# Nanobody replacements on a strand surface of Peptidase E

A tyrosine, set among isoleucines and a tryptophan and bordered by acidic side chains, marked the nanobody's site on Peptidase E from Bacteroidota. All structures and binding effects described here came from computation rather than experiment.

Target, possibly a single domain: MKKSFLLGFILLLVFQANAHKFYTSITDINYNSNSNSLEIIMKFFIDDFELAIKEKYNQPISLSLDESDSLVEAYLDSGFKIFSKKKEYKSTYIGKEADKDYLWVYIEILNFKPKEENYIENKLLTEVFEDQTHQINFDFNSSMKTFTLSKGSPKAYLDIN

Starting nanobody: QVQLVESGGGSVQAGGSLRLSCAASGVTRFILRMGWFRQAPGKQREFVAAIRWQGGSTYYADSVKGRFTITRDNAKNTMYLQMDSLKPEDTAVYYCNAQRLSRGRGVADYWGQGTQVTVSS

A model of the two together, with the target as the first chain:
């Protein structure tokens, strides 16, 4: 009966529940017609973002305690992109803010061309979390459109119609 | 270039209520938080309440906690301060503040002109 006890003990260990409910981020994109810019605000779980930076750059950080912008900017540039056809827009990292369990990231894109074929690609966190999703809320002149991106579907068009 | 305009100040008897408003205009994106400060004659300006623009977390000075409520209306770019159970020691000029994230990782402060609140016994 020793094997039956060991098997039952292993099964009990396998049933330990994960504390983290789901893996999602929220990205709000607002088109500013006065400046022809995209104003982008991203919300992440702070611990998920810290893990991604640690895994990619082999450098653990604490975004609640450390104001290191260079690693955050490098990580954002690696996985968050907006294109007009095949040309990537230049994203400008404006800053970040940590509050409670969340990291808020602020990005601007200048010289946005709304009548061209634009699309977004977001691969952030998908290299560490297979179930990662990104909810994108695109506000174009008070017309809101919502997209969901994932590891298997990391791209969406930013249609204005 | 955030412009802030306060309204709703006035005179009230102790125990009364007032509602202050602060309307933001100009470049209102990337506001991190908005808040209220107050200054009584002969005293330093002191913090009253703040609200984070993203997420909506609220913060209060101990002297107003439970009596004052800060809220926001994103559609109007307007912040409110509901002031209940007012005391004579709440008499001050109330200033709206906004902190906006600027290029180069700096935080810029913007201030309104202030609105007078007077609480009589």
């Amino acid at each position: 009966m020793k094997k039956s006890f060991l098997l039952g003990f292993i099964l009990l260990l396998v049933f330990q529940a994960n504390a983290h409910k789901f893996y999602t981020s929220i990205t709000d994109i607002n088109y500013n017609s006065n400046s022809n810019s995209l104003e982008i605000i991203m919300k992440f779980f702070i611990d998920d973002f810290e893990l991604a930076i640690k895994e990619k750059y082999n450098q653990p950080i604490s975004l609640s305690l450390d104001e290191s912008d260079s690693l955050v900017e490098a990580y954002l540039d690696s996985g968050f992109k907006i294109f007009s056809k095949k040309k990537e827009y230049k994203s400008t990292y404006i800053g970040k803010e940590a509050d409670k369990d969340y990291l808020w990231v602020y990005i601007e894109i200048l010289n946005f061309k709304p009548k061209e074929e634009n699309y977004i690609e977001n691969k952030l966190l998908t290299e560490v979390f297979e179930d990662q999703t990104h909810q994108i809320n695109f506000d174009f002149n008070s017309s809101m459109k919502t997209f969901t991106l994932s590891k298997g579907s990391p791209k969406a068009y930013l249609d204005i119609n | 270039q955030v412009q802030l305009v306060e309204s709703g100040g006035g005179s009230v008897q102790a125990g009364g209520s007032l509602r202050l408003s602060c309307a933001a205009s100009g470049v209102t994106r990337f506001i991190l938080r908005m808040g209220w400060f107050r200054q009584a004659p002969g005293k330093q300006r002191e913090f009253v309440a703040a609200i984070r623009w993203q997420g909506g977390s609220t913060y209060y000075a101990d002297s107003v906690k439970g009596r004052f409520t800060i809220t926001r209306d994103n559609a109007k770019n307007t912040m409110y301060l509901q002031m209940d159970s007012l005391k004579p020691e709440d008499t001050a000029v109330y200033y709206c503040n906004a902190q906006r994230l600027s290029r180069g990782r700096g935080v810029a402060d913007y201030w309104g002109q202030g609105t007078q609140v007077t609480v009589s016994s």

Numbering is sequential along each chain. Initially, binder Phe30, Leu32, Gln54 and Leu101 surrounded target Tyr106, while several binder arginines paired with acidic target residues.

## Leu32Ile/Gln54Lys

Leu32Ile in CDR1 with Gln54Lys in CDR2 was expected to enhance affinity. Position 32 kept target Tyr106 but lost Glu97, and position 54 kept target Trp104 but lost Ile41 and Tyr106. Although two salt bridges disappeared, the binder backbone at Gly55 and Ser57 gained hydrogen bonds to target Lys100 and Asp99, respectively, which may have compensated. Neither replacement could be credited alone; both were carried forward.

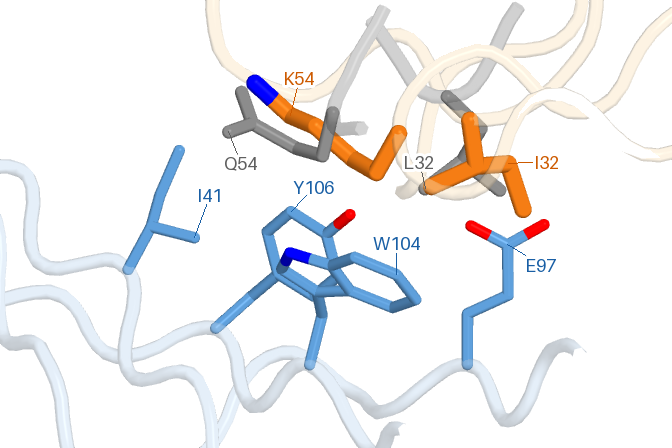
Leu32Ile/Gln54Lys with target Ile41, Glu97, Trp104 and Tyr106, showing old side chains in gray, new ones in orange and target residues in blue. Each close-up shows one of several predicted models, with close polar atoms joined by dashes; the text counts only contacts that most of the models share.

## Ser102Glu

Ser102Glu in CDR3 was expected to reduce affinity relative to the best design so far. Both side chains only grazed target Ile94. Elsewhere, binder Arg29 switched its salt bridge from target Glu39 to Glu108, and binder Phe30 lost target Ile41. Local contacts offered no explanation, and serine stayed.

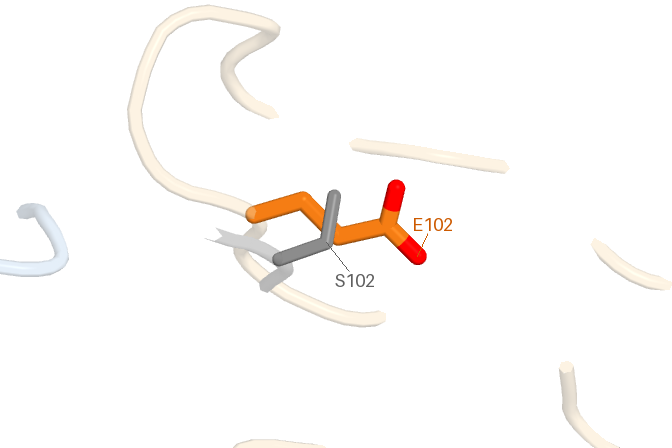
Ser102Glu, with no target residue near enough to draw.

## Val27Thr

With Val27Thr in CDR1, the design was expected to gain affinity, and it became the best so far. Neither residue touched the target consistently, so contacts did not explain the benefit of exchanging a methyl for a hydroxyl.

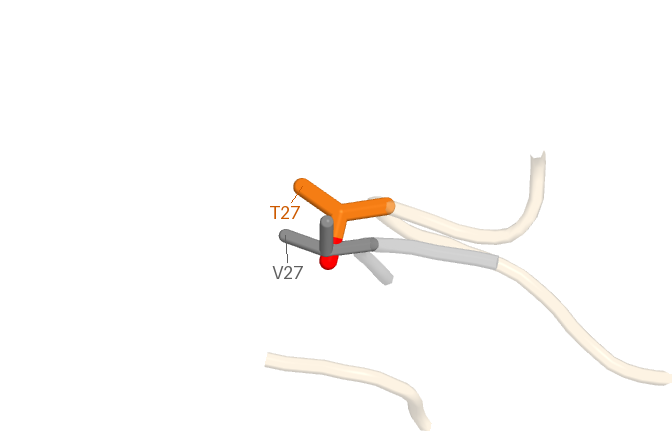
Val27Thr, with no target residue in range.

## Arg29Lys/Gly55Ser

A large reduction in affinity was expected from Arg29Lys/Gly55Ser, which was discarded. Arg29 had hydrogen-bonded to target Asn30 and, in this model, paired with Asp139; lysine merely rested against Asn30 and Glu39. Ser55 added contacts with target Asp99 and Trp104, but the backbone bonds from binder Gly56 and Ser57 to Asp99 vanished. Either losing the guanidinium group or disturbing the CDR2 turn could have been responsible.

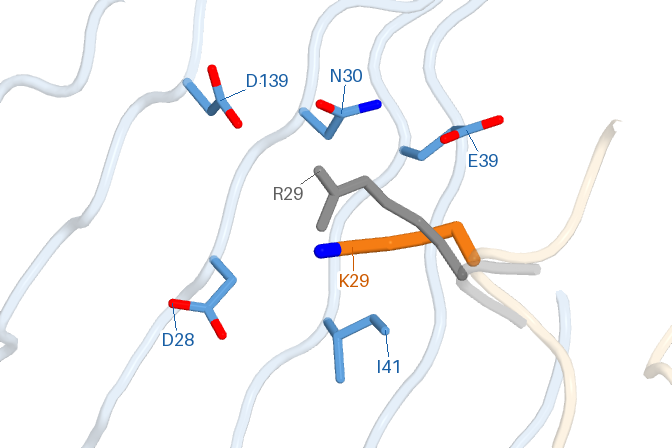
Arg29Lys near target Asp28, Asn30, Glu39, Ile41 and Asp139.

## Ser102Glu with Thr27 present

On the Thr27 background, Ser102Glu was expected to leave affinity essentially unchanged. Contact with target Ile94 again remained marginal. Glutamate had helped on neither background and was not adopted.

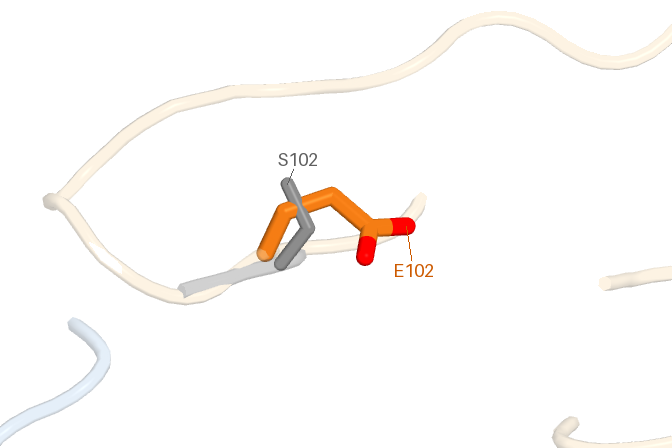
Ser102Glu, with no target residue close enough to show.

## Gly56Glu/Arg103Tyr

Gly56Glu/Arg103Tyr was expected to reduce affinity sharply and was dropped. No reliable binding arrangement emerged. Previously, the Gly56 backbone had bonded to target Asp99, while Arg103 in CDR3 had paired with target Glu108 and lain against Leu110. Placing a carboxylate near Asp99 and removing the charge facing Glu108 were both plausible causes.

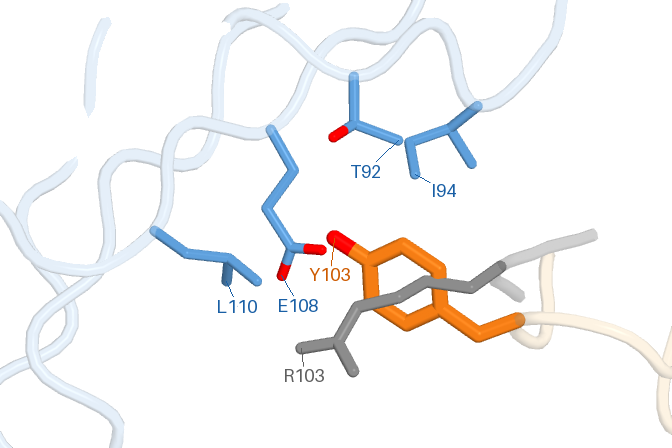
Arg103Tyr, overlaid on the earlier pose, with target Thr92, Ile94, Glu108 and Leu110.

## Arg52Tyr

Arg52Tyr in CDR2 was expected to enhance affinity and was carried forward. Arginine had formed a salt bridge with target Glu97 and touched Asp99. Tyrosine lay against both, and binder Arg33 regained its salt bridge to Glu97. The ring may have supplied packing surface while leaving the neighboring arginine to satisfy the charge.

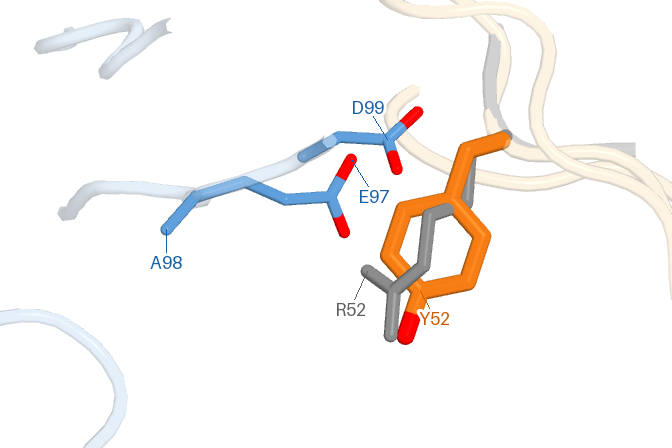
Arg52Tyr beside target Glu97, Ala98 and Asp99.

## Arg29Glu

Expected affinity fell steeply with Arg29Glu, so arginine was retained. In the best design so far, it hydrogen-bonded to target Asn30 and paired with Glu39. The glutamate design could not be placed with confidence, consistent with repulsion from this acidic patch.

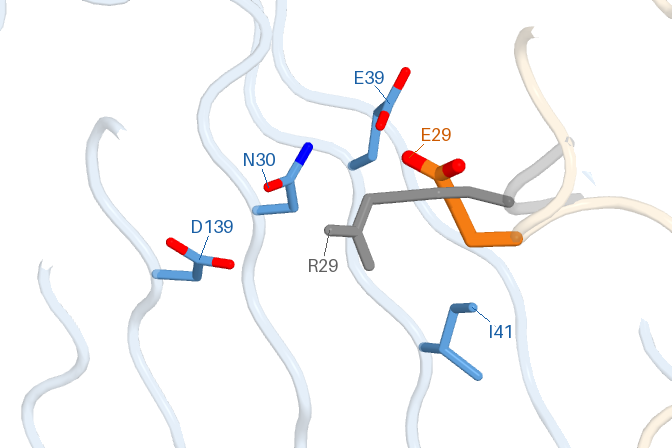
Arg29Glu, superimposed on the earlier pose, with target Asn30, Glu39, Ile41 and Asp139.

## Lys54Val

Lys54Val was expected to reduce affinity and was not kept. Valine touched target Ile41, Trp104 and Tyr106, whereas lysine had touched only Trp104. However, binder Gly55 lost its bond to target Lys100, and binder Arg29 and Phe30 gained contacts with target Glu108 while losing packing on Asn30 and Ile41, respectively. Extra hydrophobic contact apparently did not offset this rearrangement.

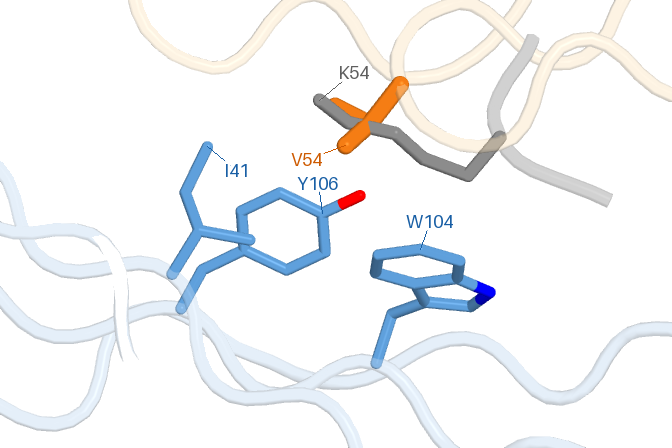
Lys54Val with target Ile41, Trp104 and Tyr106.

## Ser57Leu

For Ser57Leu in CDR2, a large reduction in affinity was expected, and serine remained. It had hydrogen-bonded to target Asp99 through both backbone and side chain. Leucine, bulkier and lacking a hydroxyl, yielded no dependable pose, suggesting that this spot suited a small polar residue.

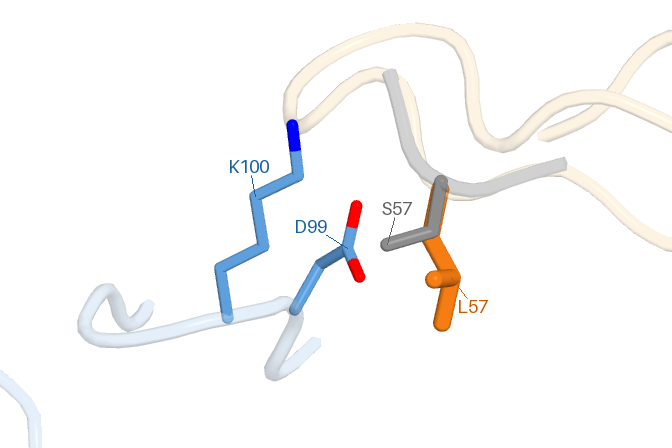
Ser57Leu, laid onto the earlier pose, beside target Asp99 and Lys100.

## Arg29Asn/Tyr52His

Arg29Asn/Tyr52His was expected to reduce affinity greatly and was set aside. The nanobody bound in a different orientation. Asn29 had no persistent contact in place of arginine's bonds to target Asn30 and Glu39, and His52 left target Glu97 and Asp99 for Glu108 and Leu110. The shift could not be assigned to either replacement alone.

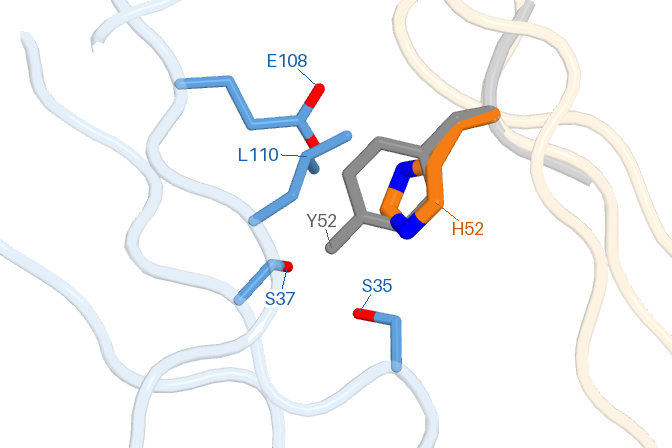
Tyr52His, with the old binder laid onto the new pose, near target Ser35, Ser37, Glu108 and Leu110.

## Phe30Arg

Phe30Arg in CDR1 carried a large expected reduction in affinity and was rejected. Phenylalanine had packed against target Glu39, Ile41, Ile94 and Tyr106. Arginine kept the first two and bonded to both the backbone and carboxylate of Glu39, but lost Ile94 and Tyr106, while binder Arg29 lost its packing on Glu39. The new salt bridge seemed a poor substitute for aromatic packing.

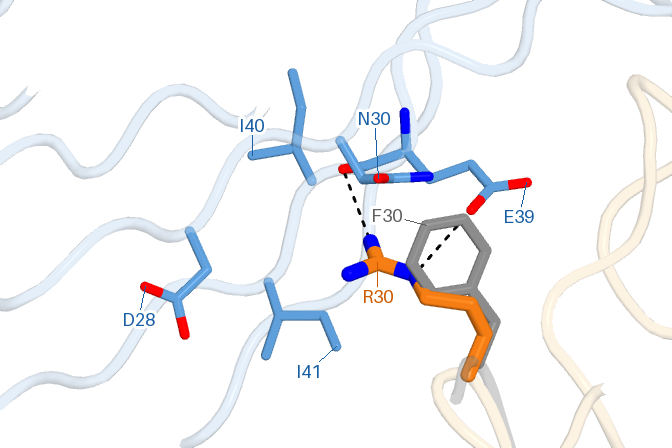
Phe30Arg, with the old binder laid onto the new pose, near target Asp28, Asn30, Glu39, Ile40 and Ile41.

## Gly55Asn/Ser57Arg

Together, Gly55Asn and Ser57Arg were expected to reduce affinity markedly, and neither was kept. Gly55 had bonded to target Lys100 and Ser57 to Asp99; the new design had no trustworthy placement. Larger side chains may have crowded the turn, despite arginine's charge complementing Asp99.

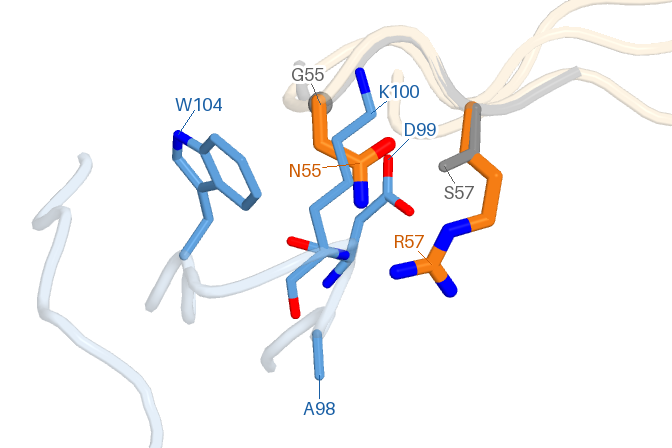
Gly55Asn/Ser57Arg, overlaid on the earlier pose, with target Ala98, Asp99, Lys100 and Trp104.

## Phe30Met

Affinity was expected to drop substantially with Phe30Met, so phenylalanine stayed. Of the ring's four target partners, methionine retained only Tyr106, although binder Arg29 gained a bond to the target Glu39 backbone. Hydrophobicity alone appeared insufficient: like arginine, this flexible chain failed to span the patch.

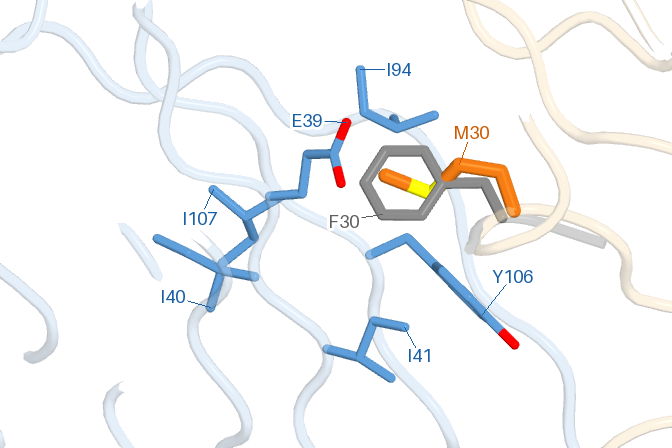
Phe30Met with target Glu39, Ile40, Ile41, Ile94, Tyr106 and Ile107.

## Ile31Val

No appreciable change in affinity was expected from Ile31Val in CDR1, which was not adopted. Isoleucine had only brushed target Tyr106 and valine made no lasting contact, so the missing methyl probably contributed little.

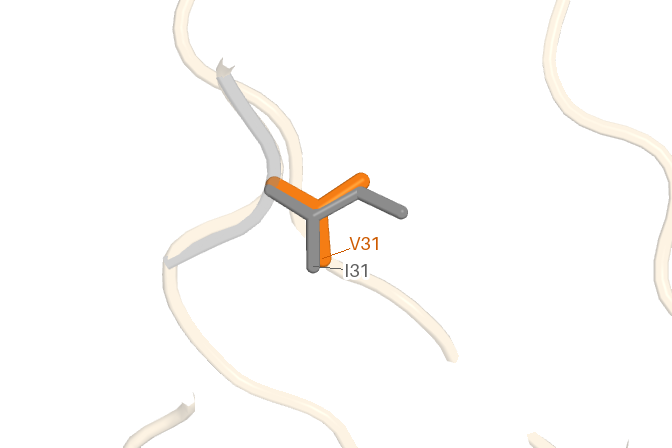
Ile31Val, with no target residue near enough to draw.

## Ser57Asn/Ser102Gly

Ser57Asn/Ser102Gly was expected to reduce affinity strongly and was discarded. Asn57 kept a side-chain hydrogen bond to target Asp99 and packed against Asp99 and Lys100, but the backbone bonds from binder positions 55, 56 and 57 were all lost. Gly102, like serine, scarcely reached target Ile94. Disruption of the CDR2 turn was the likelier cause, although Ser102Gly was not tested alone.

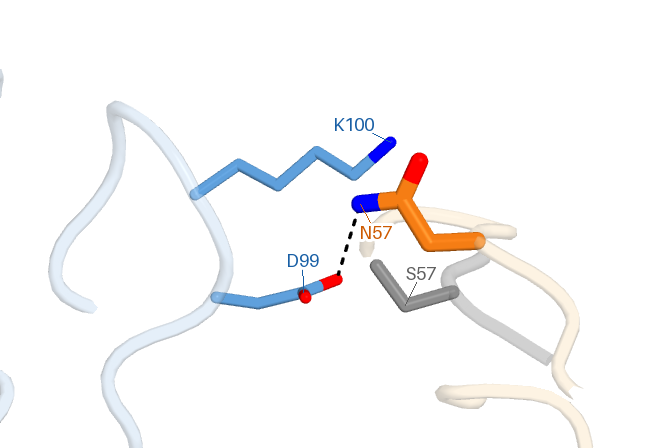
Ser57Asn beside target Asp99 and Lys100.

## Best design overall

The best design combined Val27Thr/Leu32Ile/Arg52Tyr/Gln54Lys. It had a confidently modelled interface and was expected to have much higher affinity than the starting nanobody.

Final sequence: QVQLVESGGGSVQAGGSLRLSCAASGTTRFIIRMGWFRQAPGKQREFVAAIYWKGGSTYYADSVKGRFTITRDNAKNTMYLQMDSLKPEDTAVYYCNAQRLSRGRGVADYWGQGTQVTVSS

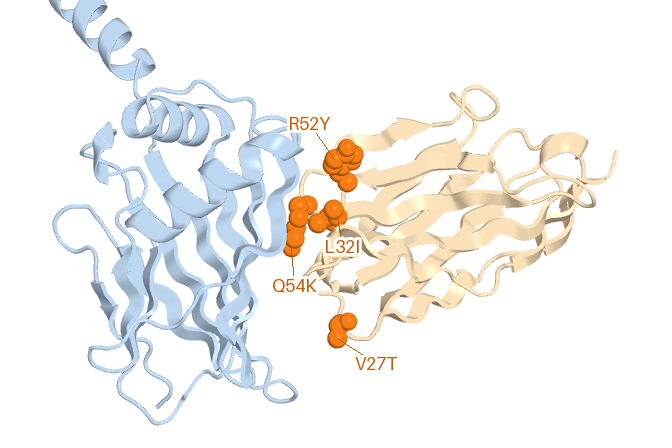
The final complex, with the target pale blue, the binder pale orange and side chains differing from the start as orange spheres.

## What the predictions favored

The predictions favored an aromatic ring at binder position 30, spanning target Glu39, Ile41, Ile94 and Tyr106, with binder Ile32 and Leu101 also against Tyr106. Around this core, they favored arginine at 29 for target Asn30 and Glu39, and tyrosine at 52 along target Glu97 and Asp99. Binder Arg33 and Arg103 paired with target Glu97 and Glu108, respectively, though neither was varied alone. Lysine was preferred to valine at 54, beside target Trp104, and the small Gly55–Gly56–Ser57 turn supplied hydrogen bonds to target Asp99 and Lys100. Threonine was favored at 27 for reasons the contacts did not reveal.

The changes to avoid were an acidic residue at 29, a flexible chain at 30 and added bulk in the CDR2 turn. Every design that enlarged a residue at 55–57 was predicted to bind far more weakly, although only Ser57Leu isolated that effect.